Redesigning a minibinder for a MaoC family dehydratase domain

The target is a MaoC family dehydratase N-terminal domain-containing protein from Chloroflexota.

Target sequence: MSKGAQDLILQQPGNELAVLELTVTPELNQQFLYAMEDFHPRYLETSGNEQPIVHPSLLLLMSIPSKSPSFHLPPGWAIIHAGDETEFIQPARVGTKLLISWKVAKVWEKRGKPYSEVDTRIVDENGVDILRRKVIITYTVYRDAQQEEGGH

Starting binder: MRKEIELDDLTVYIYDPNHVKIELNDDDDDYVYIFYHIHHGKLTVYVLDRDGKMKIYIVDLDDDQ

Modelled complex:
Amino acid sequence: MSKGAQDLILQQPGNELAVLELTVTPELNQQFLYAMEDFHPRYLETSGNEQPIVHPSLLLLMSIPSKSPSFHLPPGWAIIHAGDETEFIQPARVGTKLLISWKVAKVWEKRGKPYSEVDTRIVDENGVDILRRKVIITYTVYRDAQQEEGGH
Amino acid sequence: MRKEIELDDLTVYIYDPNHVKIELNDDDDDYVYIFYHIHHGKLTVYVLDRDGKMKIYIVDLDDDQ
């Protein structure tokens, strides 16, 4: 088993993470609205034949790279979100299946730290583009427990 | 509409209400996660640092002329 940066799946240009299939239920959307304190009727009510709109912040949460079924990091590592560019194209509707995909577009190094751009896309089951996003990430390694042990 | 707002830890670029970009000002920051949402013409940006403390920034998306 490799240790350190060698296991960084987001540092492989062209690498595609496993696609997440997501159908937002009315219950999930409503739970999120409560957490965000945003109860606009567009997120709660059906209008004619149309289901409510999925809250855009729920889409942001579910489209971070760590939501991919294949995402992993070495023990003690965490990602840092160093940048984000998001374009909302069309609203997503409650009950419609969404497909969330991630592809590593670019990798670089700055001051000895690895960075990557993860191109992210949400489309619905009908091929409609919902969201395009570029997530810039880098990493931190949790400090070793070089803590004061009982040897005062 | 284009708008550039420099905050303590990050800079927000607003191309239009559906297209925003957020960059950290310092690559060495220990922030762990950036999350944002758009509500009533405002962008709320949450930054969670490694100590578990959350900073909240609220930025107007509309040009108030």

All structures and binding effects here are computer predictions, not measurements.

1. Problem: What happens when the binder's Asn18 changes to Tyr and His19 to Asn? Solution: Predicted affinity decreases sharply. In the starting design, Asn18 pairs backbones with target Phe88, while His19 hydrogen-bonds to target Glu85 and rests against Glu87. The variant cannot be placed reliably, so either substitution could be responsible. The starting design remains the incumbent, the best so far.

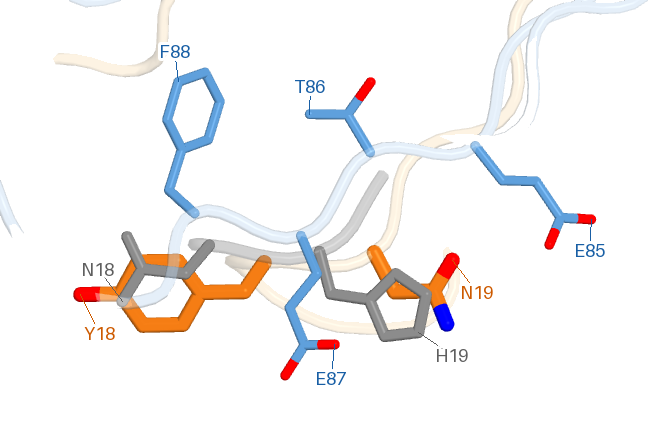
Asn18 to Tyr and His19 to Asn beside target Glu85 through Phe88, with old side chains gray, new ones orange and target residues blue. In every panel, a dashed line is a polar contact in that particular model; the text goes by what most predictions agree on, which may be fewer bonds.

2. Problem: How does the binder respond to Leu24 to Val, Tyr31 to Asp, His37 to Val and Asp64 to Pro? Solution: The set is predicted to be neutral and is not kept. The binder shifts: Val24 pairs backbones with target Asp84, and Asp31 forms salt bridges with target Arg111 and Lys113. Possibly offsetting this, Val37 only grazes target Met36 and Ser57, where histidine packed. Position 64 makes no lasting contact.

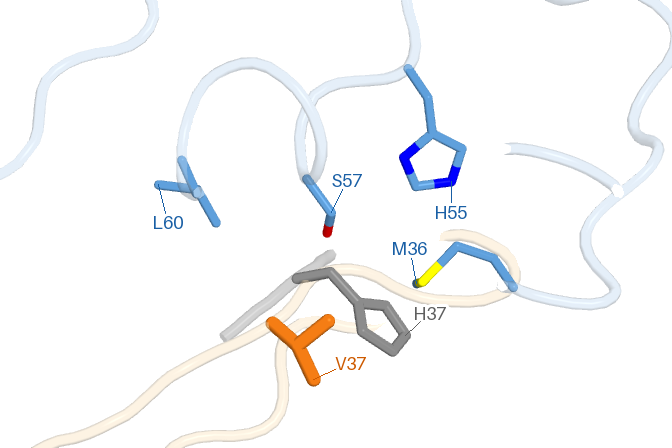
His37 to Val near target Met36, His55, Ser57 and Leu60.

3. Problem: What about His19 to Gln with Phe35 to Tyr? Solution: The pair is predicted to be strongly deleterious and is dropped. No dependable complex emerges. His19 had contacted target Glu85 and Glu87, and Phe35 had leaned on target Met36. Both collapses so far replace His19, which makes that change a suspect.

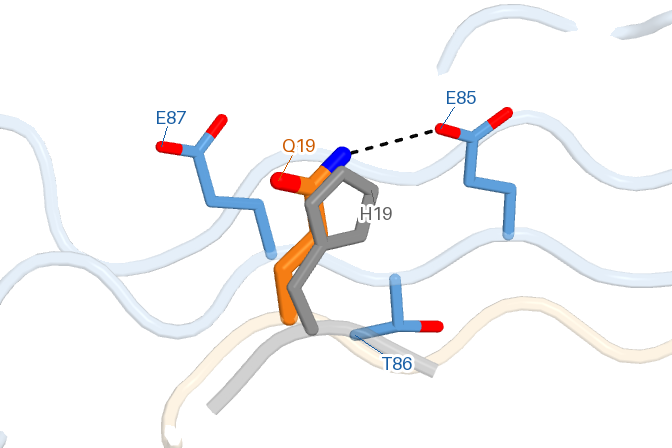
His19 to Gln beside target Glu85, Thr86 and Glu87.

4. Problem: What do Tyr31 to Asp and Ile34 to Phe do together? Solution: Predicted affinity increases, giving a new incumbent. Ile34 packed only against target His81, whereas Phe34 covers the strand from His81 to Asp84 and adds a backbone hydrogen bond to His81. A flat ring plausibly suits the surface left open by the target's small Ala82 and Gly83. Asp31 has no steady contact here, so Phe34 is the likelier contributor, though it is not tested alone.

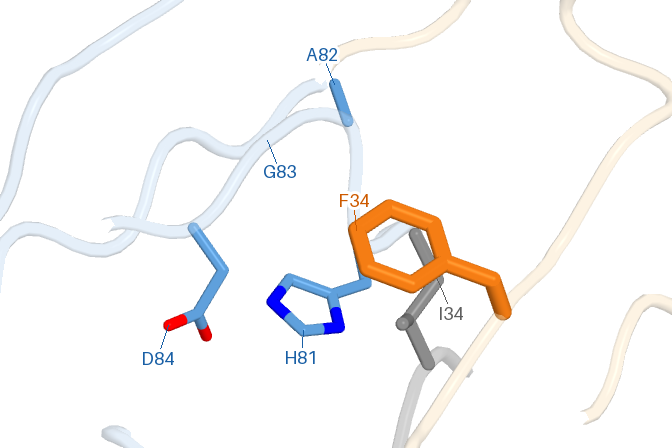
Ile34 to Phe against target His81 through Asp84.

5. Problem: What follows from Tyr33 to Arg and Phe34 to Tyr? Solution: Predicted affinity is essentially unchanged, and the incumbent stays. Arg33 lies against target Ile80, as tyrosine did. Tyr34 still covers target His81 and Gly83, and its new hydrogen bonds to Asp84 bring no net gain in this pairing.

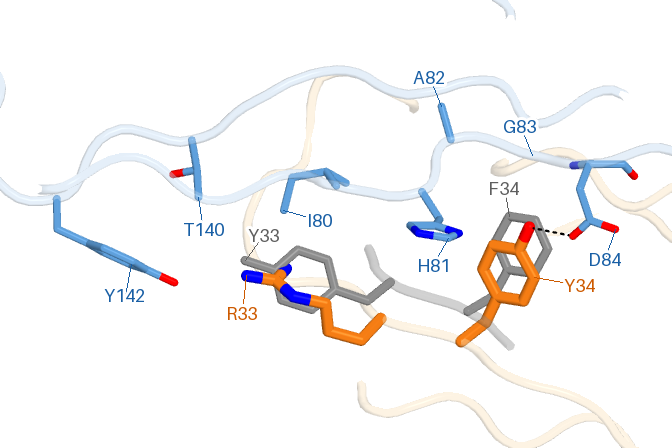
Tyr33 to Arg and Phe34 to Tyr along target Ile80 through Asp84.

6. Problem: How do Tyr33 to Ser and His37 to Val fare? Solution: They are predicted to be beneficial, and both are kept. Ser33 still touches target Ile80 and adds a hydrogen bond to the His81 backbone, while Val37 retains histidine's contacts with target Met36 and Ser57. The binder's Phe34 now pairs backbones with His81, and its His39 bonds to the Met36 backbone. Smaller side chains may let this binder strand settle closer.

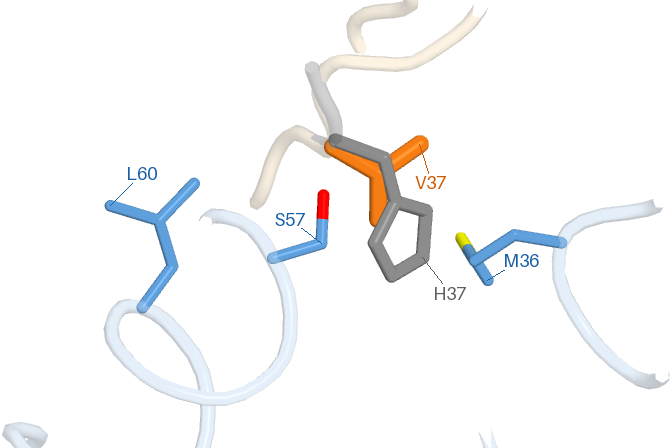
His37 to Val beside target Met36, Ser57 and Leu60.

7. Problem: What is the effect of Lys21 to Asp plus Phe34 to Gln? Solution: Predicted affinity falls steeply, and the pair is rejected. The binder's placement becomes uncertain. Lys21 lay against target Glu85, where aspartate might be repelled, and glutamine lacks the ring that covered target His81 through Asp84.

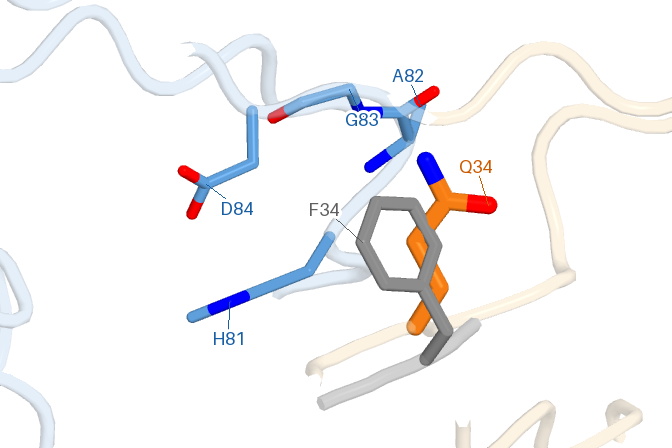
Phe34 to Gln, overlaid on the incumbent's pose, near target His81 through Asp84.

8. Problem: What comes of His19 to Lys, Asp31 to Val, Phe34 to Leu and His39 to Ser? Solution: A large decrease in predicted affinity rules this set out. Lys19 makes a salt bridge with target Glu85, but Val31 gives up the one that Asp31 makes with target Lys113 in the incumbent. Leu34 no longer reaches target Gly83 or Asp84, and Ser39 bonds to target Asp38 but loses Met36. These losses probably add up.

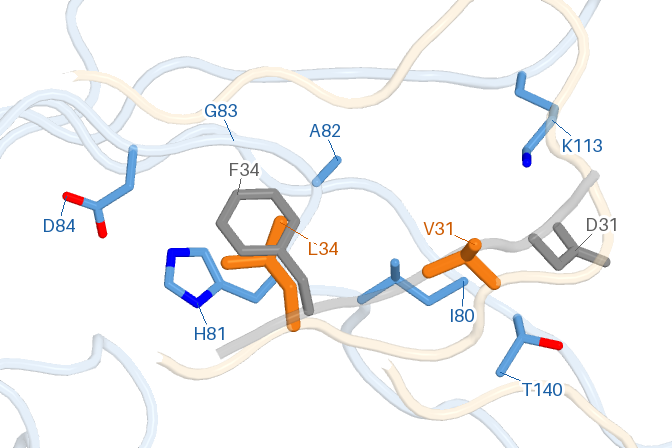
Asp31 to Val and Phe34 to Leu near target Ile80 through Asp84 and Lys113.

9. Problem: How does the binder take Ile22 to Met, Glu23 to Lys, Leu24 to Lys and Val37 to Arg? Solution: The combination is predicted to be highly deleterious and is discarded. The binder's strand slips, so Met22 pairs with target Thr86 where Ile22 paired with Asp84, and the binder's Asn18 loses target Phe88. Both lysines merely brush target Glu85, and Arg37 hardly meets target Met36. The original strand alignment appears to matter.

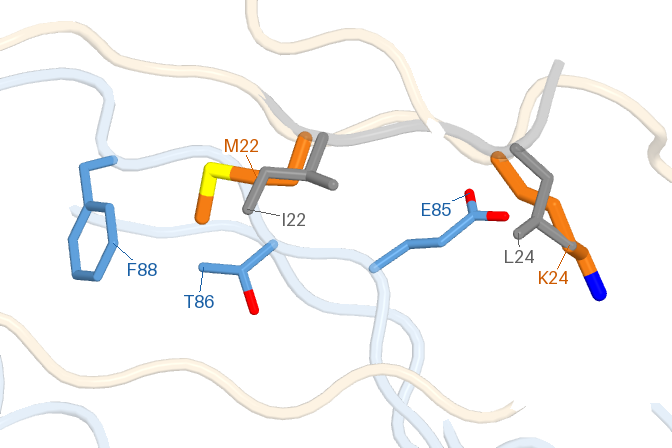
Ile22 to Met and Leu24 to Lys near target Glu85, Thr86 and Phe88, with the old binder overlaid on the new pose.

10. Problem: What results from Val20 to Arg and Phe34 to Asn? Solution: Predicted affinity drops heavily, so neither is kept. No convincing arrangement is found. Val20 paired backbones with target Thr86, and arginine favors a strand less than valine does. Asparagine also removes the ring at 34, offering a second possible cause.

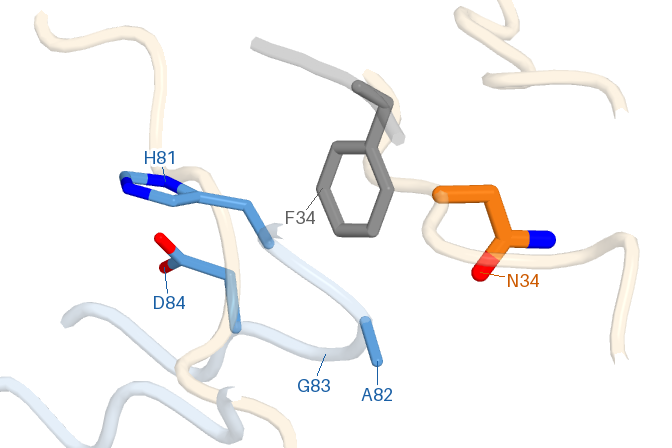
Phe34 to Asn, overlaid on the incumbent's pose, near target His81 through Asp84.

11. Problem: What about Tyr15 to Ile together with Val37 to Tyr? Solution: The predicted effect is neutral, and the incumbent stands. Position 15 only skims target Glu85 either way. Tyr37 meets target Met36 and Ser57 just as valine does, suggesting room for a larger side chain but little reward.

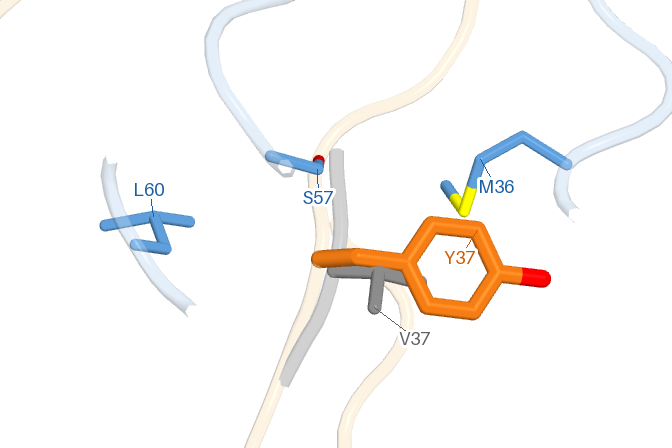
Val37 to Tyr beside target Met36, Ser57 and Leu60.

12. Problem: What do Val37 to Gln and His39 to Tyr bring? Solution: Predicted affinity holds about level, and the pair is set aside. Gln37 preserves the contacts with target Met36 and Ser57. Tyr39 packs against target Met36 and Asp38 without histidine's hydrogen bond to the Met36 backbone. A new salt bridge from binder Asp26 to target Lys110 may compensate.

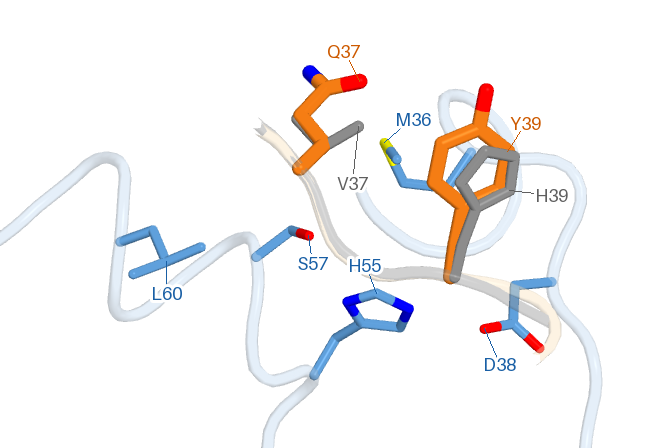
Val37 to Gln and His39 to Tyr near target Met36, Asp38 and Ser57.

13. Problem: What happens with Tyr15 to Trp, His19 to Gln, Leu24 to Asp and Phe34 to Thr? Solution: These are predicted to be severely deleterious and are not adopted. The complex cannot be modelled with confidence. His19, Leu24 and Phe34 all packed along the target's strand, at Glu85, Ala82 and His81 respectively, so blame cannot be assigned to one.

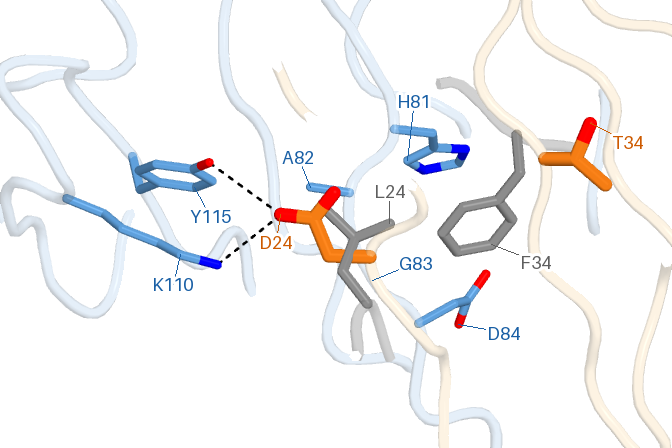
Leu24 to Asp and Phe34 to Thr near target His81 through Asp84, Lys110 and Tyr115.

14. Problem: How do Tyr15 to Asn and Lys21 to Asn compare with the incumbent? Solution: Predicted affinity decreases, and both are dropped. Asn15 loses a faint contact with target Glu85. Asn21 still touches that glutamate but lacks lysine's complementary charge, which may contribute. The binder's Tyr36 also loses a hydrogen bond to target Asp84.

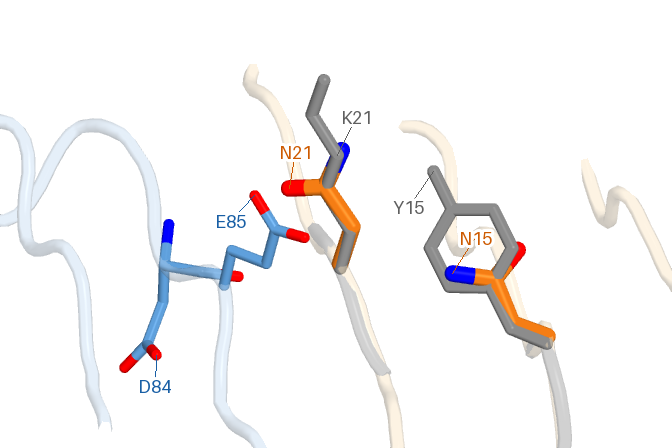
Tyr15 to Asn and Lys21 to Asn near target Asp84 and Glu85.

15. Problem: What is the result of Tyr15 to Asn, Val20 to Ala, Ser33 to Arg and Ile38 to Phe? Solution: The set is predicted to be deleterious, leaving the incumbent in place. Ala20 keeps its backbone pairing with target Thr86, and Phe38 adds target Pro56 to its contacts with Leu60 and Phe88. However, Asn15 drifts clear, and both Arg33 and the binder's Phe34 lose their bonds to the target His81 backbone. That loosening may outweigh the extra packing.

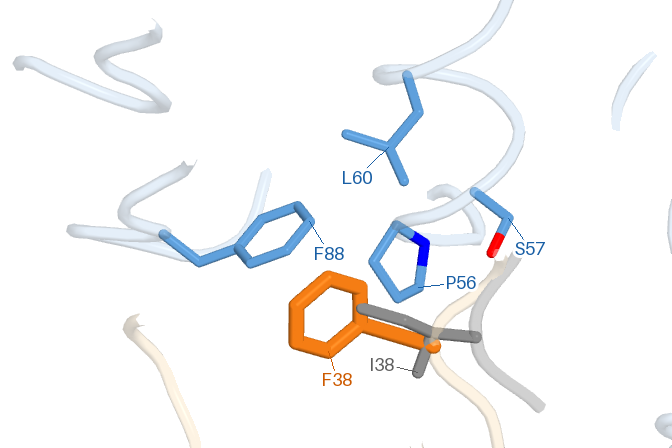
Ile38 to Phe among target Pro56, Ser57, Leu60 and Phe88.

16. Problem: What do Tyr15 to Arg, Lys21 to Ser, Asp29 to Ala and Ser33 to Glu do? Solution: Predicted affinity declines, and none is retained. Arg15 and Ala29 lose only marginal contacts, while Ser21 stays by target Glu85 without a positive charge. Glu33 keeps target Ile80, but again positions 33 and 34 lose their bonds to the target His81 backbone, hinting that serine supports this pairing.

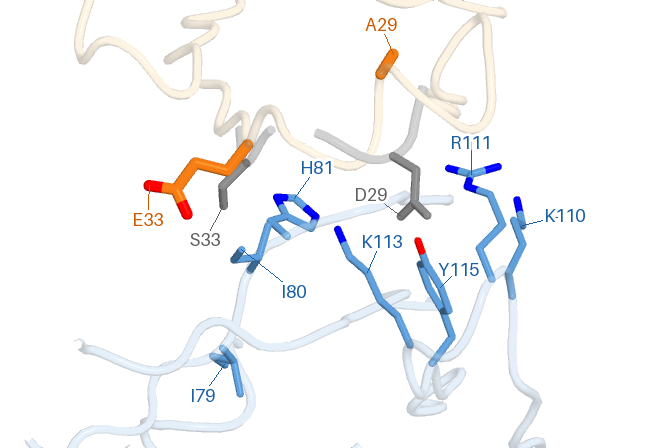
Asp29 to Ala and Ser33 to Glu near target Ile80, His81, Arg111 and Lys113.

17. Problem: How does the design respond to Val20 to Asn with Lys21 to Asn? Solution: Predicted affinity plunges, and the incumbent stays. No trustworthy binding position is found. Asn21 was also present in the milder decline of trial 14, so suspicion falls on Asn20, a poor strand former at the position that paired with target Thr86.

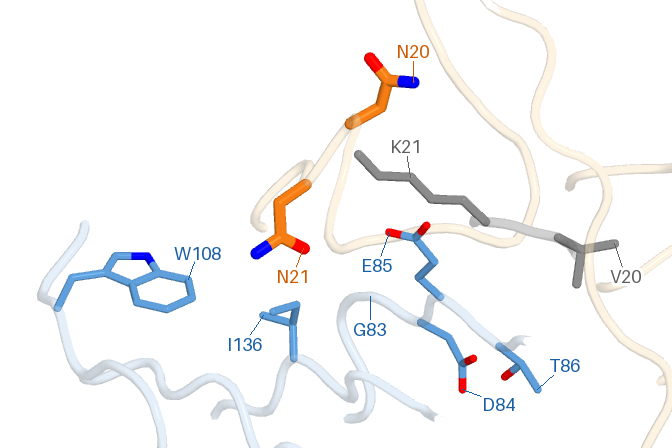
Val20 to Asn and Lys21 to Asn, overlaid on the incumbent's pose, near target Gly83 through Thr86.

18. Problem: What follows from Val20 to Ile and Tyr36 to Glu? Solution: The pair is predicted to be beneficial and joins the incumbent. Ile20, branched and hydrophobic like valine, preserves the pairing with target Thr86. Glu36 trades tyrosine's packing on target Leu60 and hydrogen bonds to Asp84 and Thr86 for a salt bridge with target Arg133. That bridge may outweigh having negatively charged Asp84 nearby, though Ile20 could also contribute.

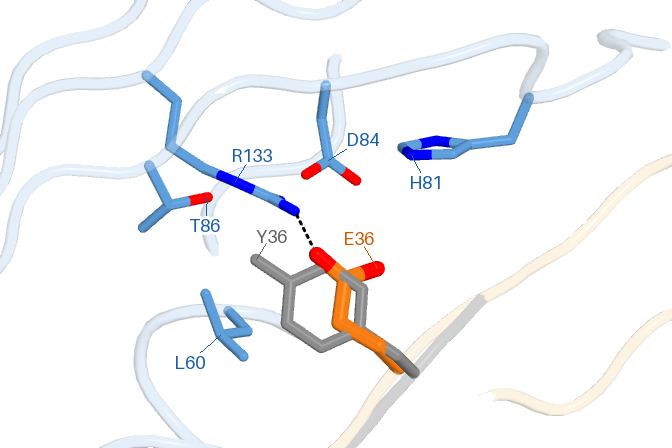
Tyr36 to Glu among target Leu60, Asp84, Thr86 and Arg133.

19. Problem: What comes of Met1 to Leu, Asp16 to Thr, Asp28 to Ala and His39 to Lys? Solution: Predicted affinity increases, and all four are carried forward. Positions 1 and 16 stay clear of the target. Ala28 surrenders a salt bridge with target Arg111, but the binder's Asp30 takes it over. Lys39 hydrogen-bonds to the target Met36 backbone and lies against Asp38, whose charge may suit it. The individual contributions remain unresolved.

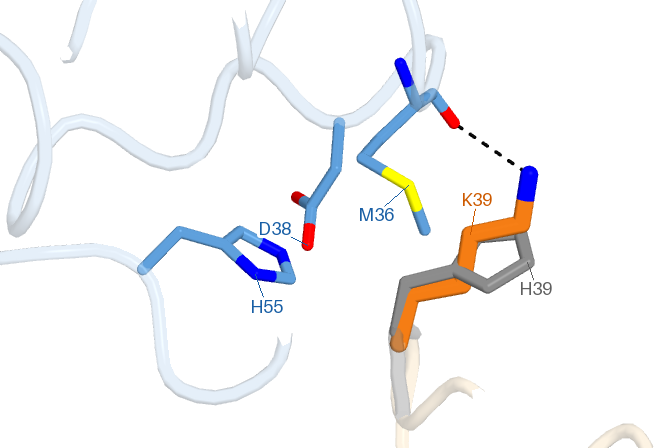
His39 to Lys beside target Met36, Asp38 and His55.

The design from trial 19 is the overall best, with a confidently modelled interface and much higher predicted affinity than the start.

Final binder: LRKEIELDDLTVYIYTPNHIKIELNDDADDDVSFFEVIKHGKLTVYVLDRDGKMKIYIVDLDDDQ

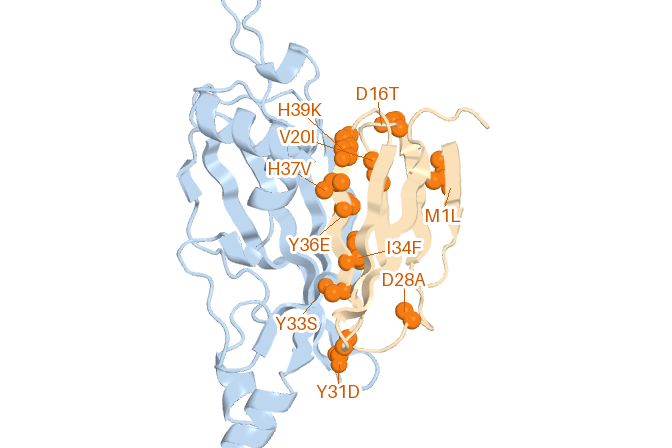
The whole final complex, with the target pale blue, the binder pale orange and side chains that differ from the start as orange spheres.

The predictions favor a binder that pairs backbones with the target's strand from His81 to Phe88, through binder positions 18, 20, 22, 24 and 34. Along this stretch they favor Val or Ile at 20, His19 and Lys21 beside target Glu85, Leu24 against target Ala82, a small Ser33 bonding to target His81, and an aromatic ring at 34 over target Gly83.

Around that core, the favored charges complement the target: binder Glu36 meets Arg133, Lys39 meets Asp38, and the loop aspartates at 26, 30 and 31 meet Lys110, Arg111 and Lys113. Binder Ile38 packs against target Phe88, while position 37 accepts Val, Tyr or Gln beside target Met36 and Ser57.

The predictions disfavor replacing binder His19 or Lys21, polar residues at 20, charges at 24, and giving up the ring at 34. Because substitutions always came in groups, these preferences are inferences from recurring patterns.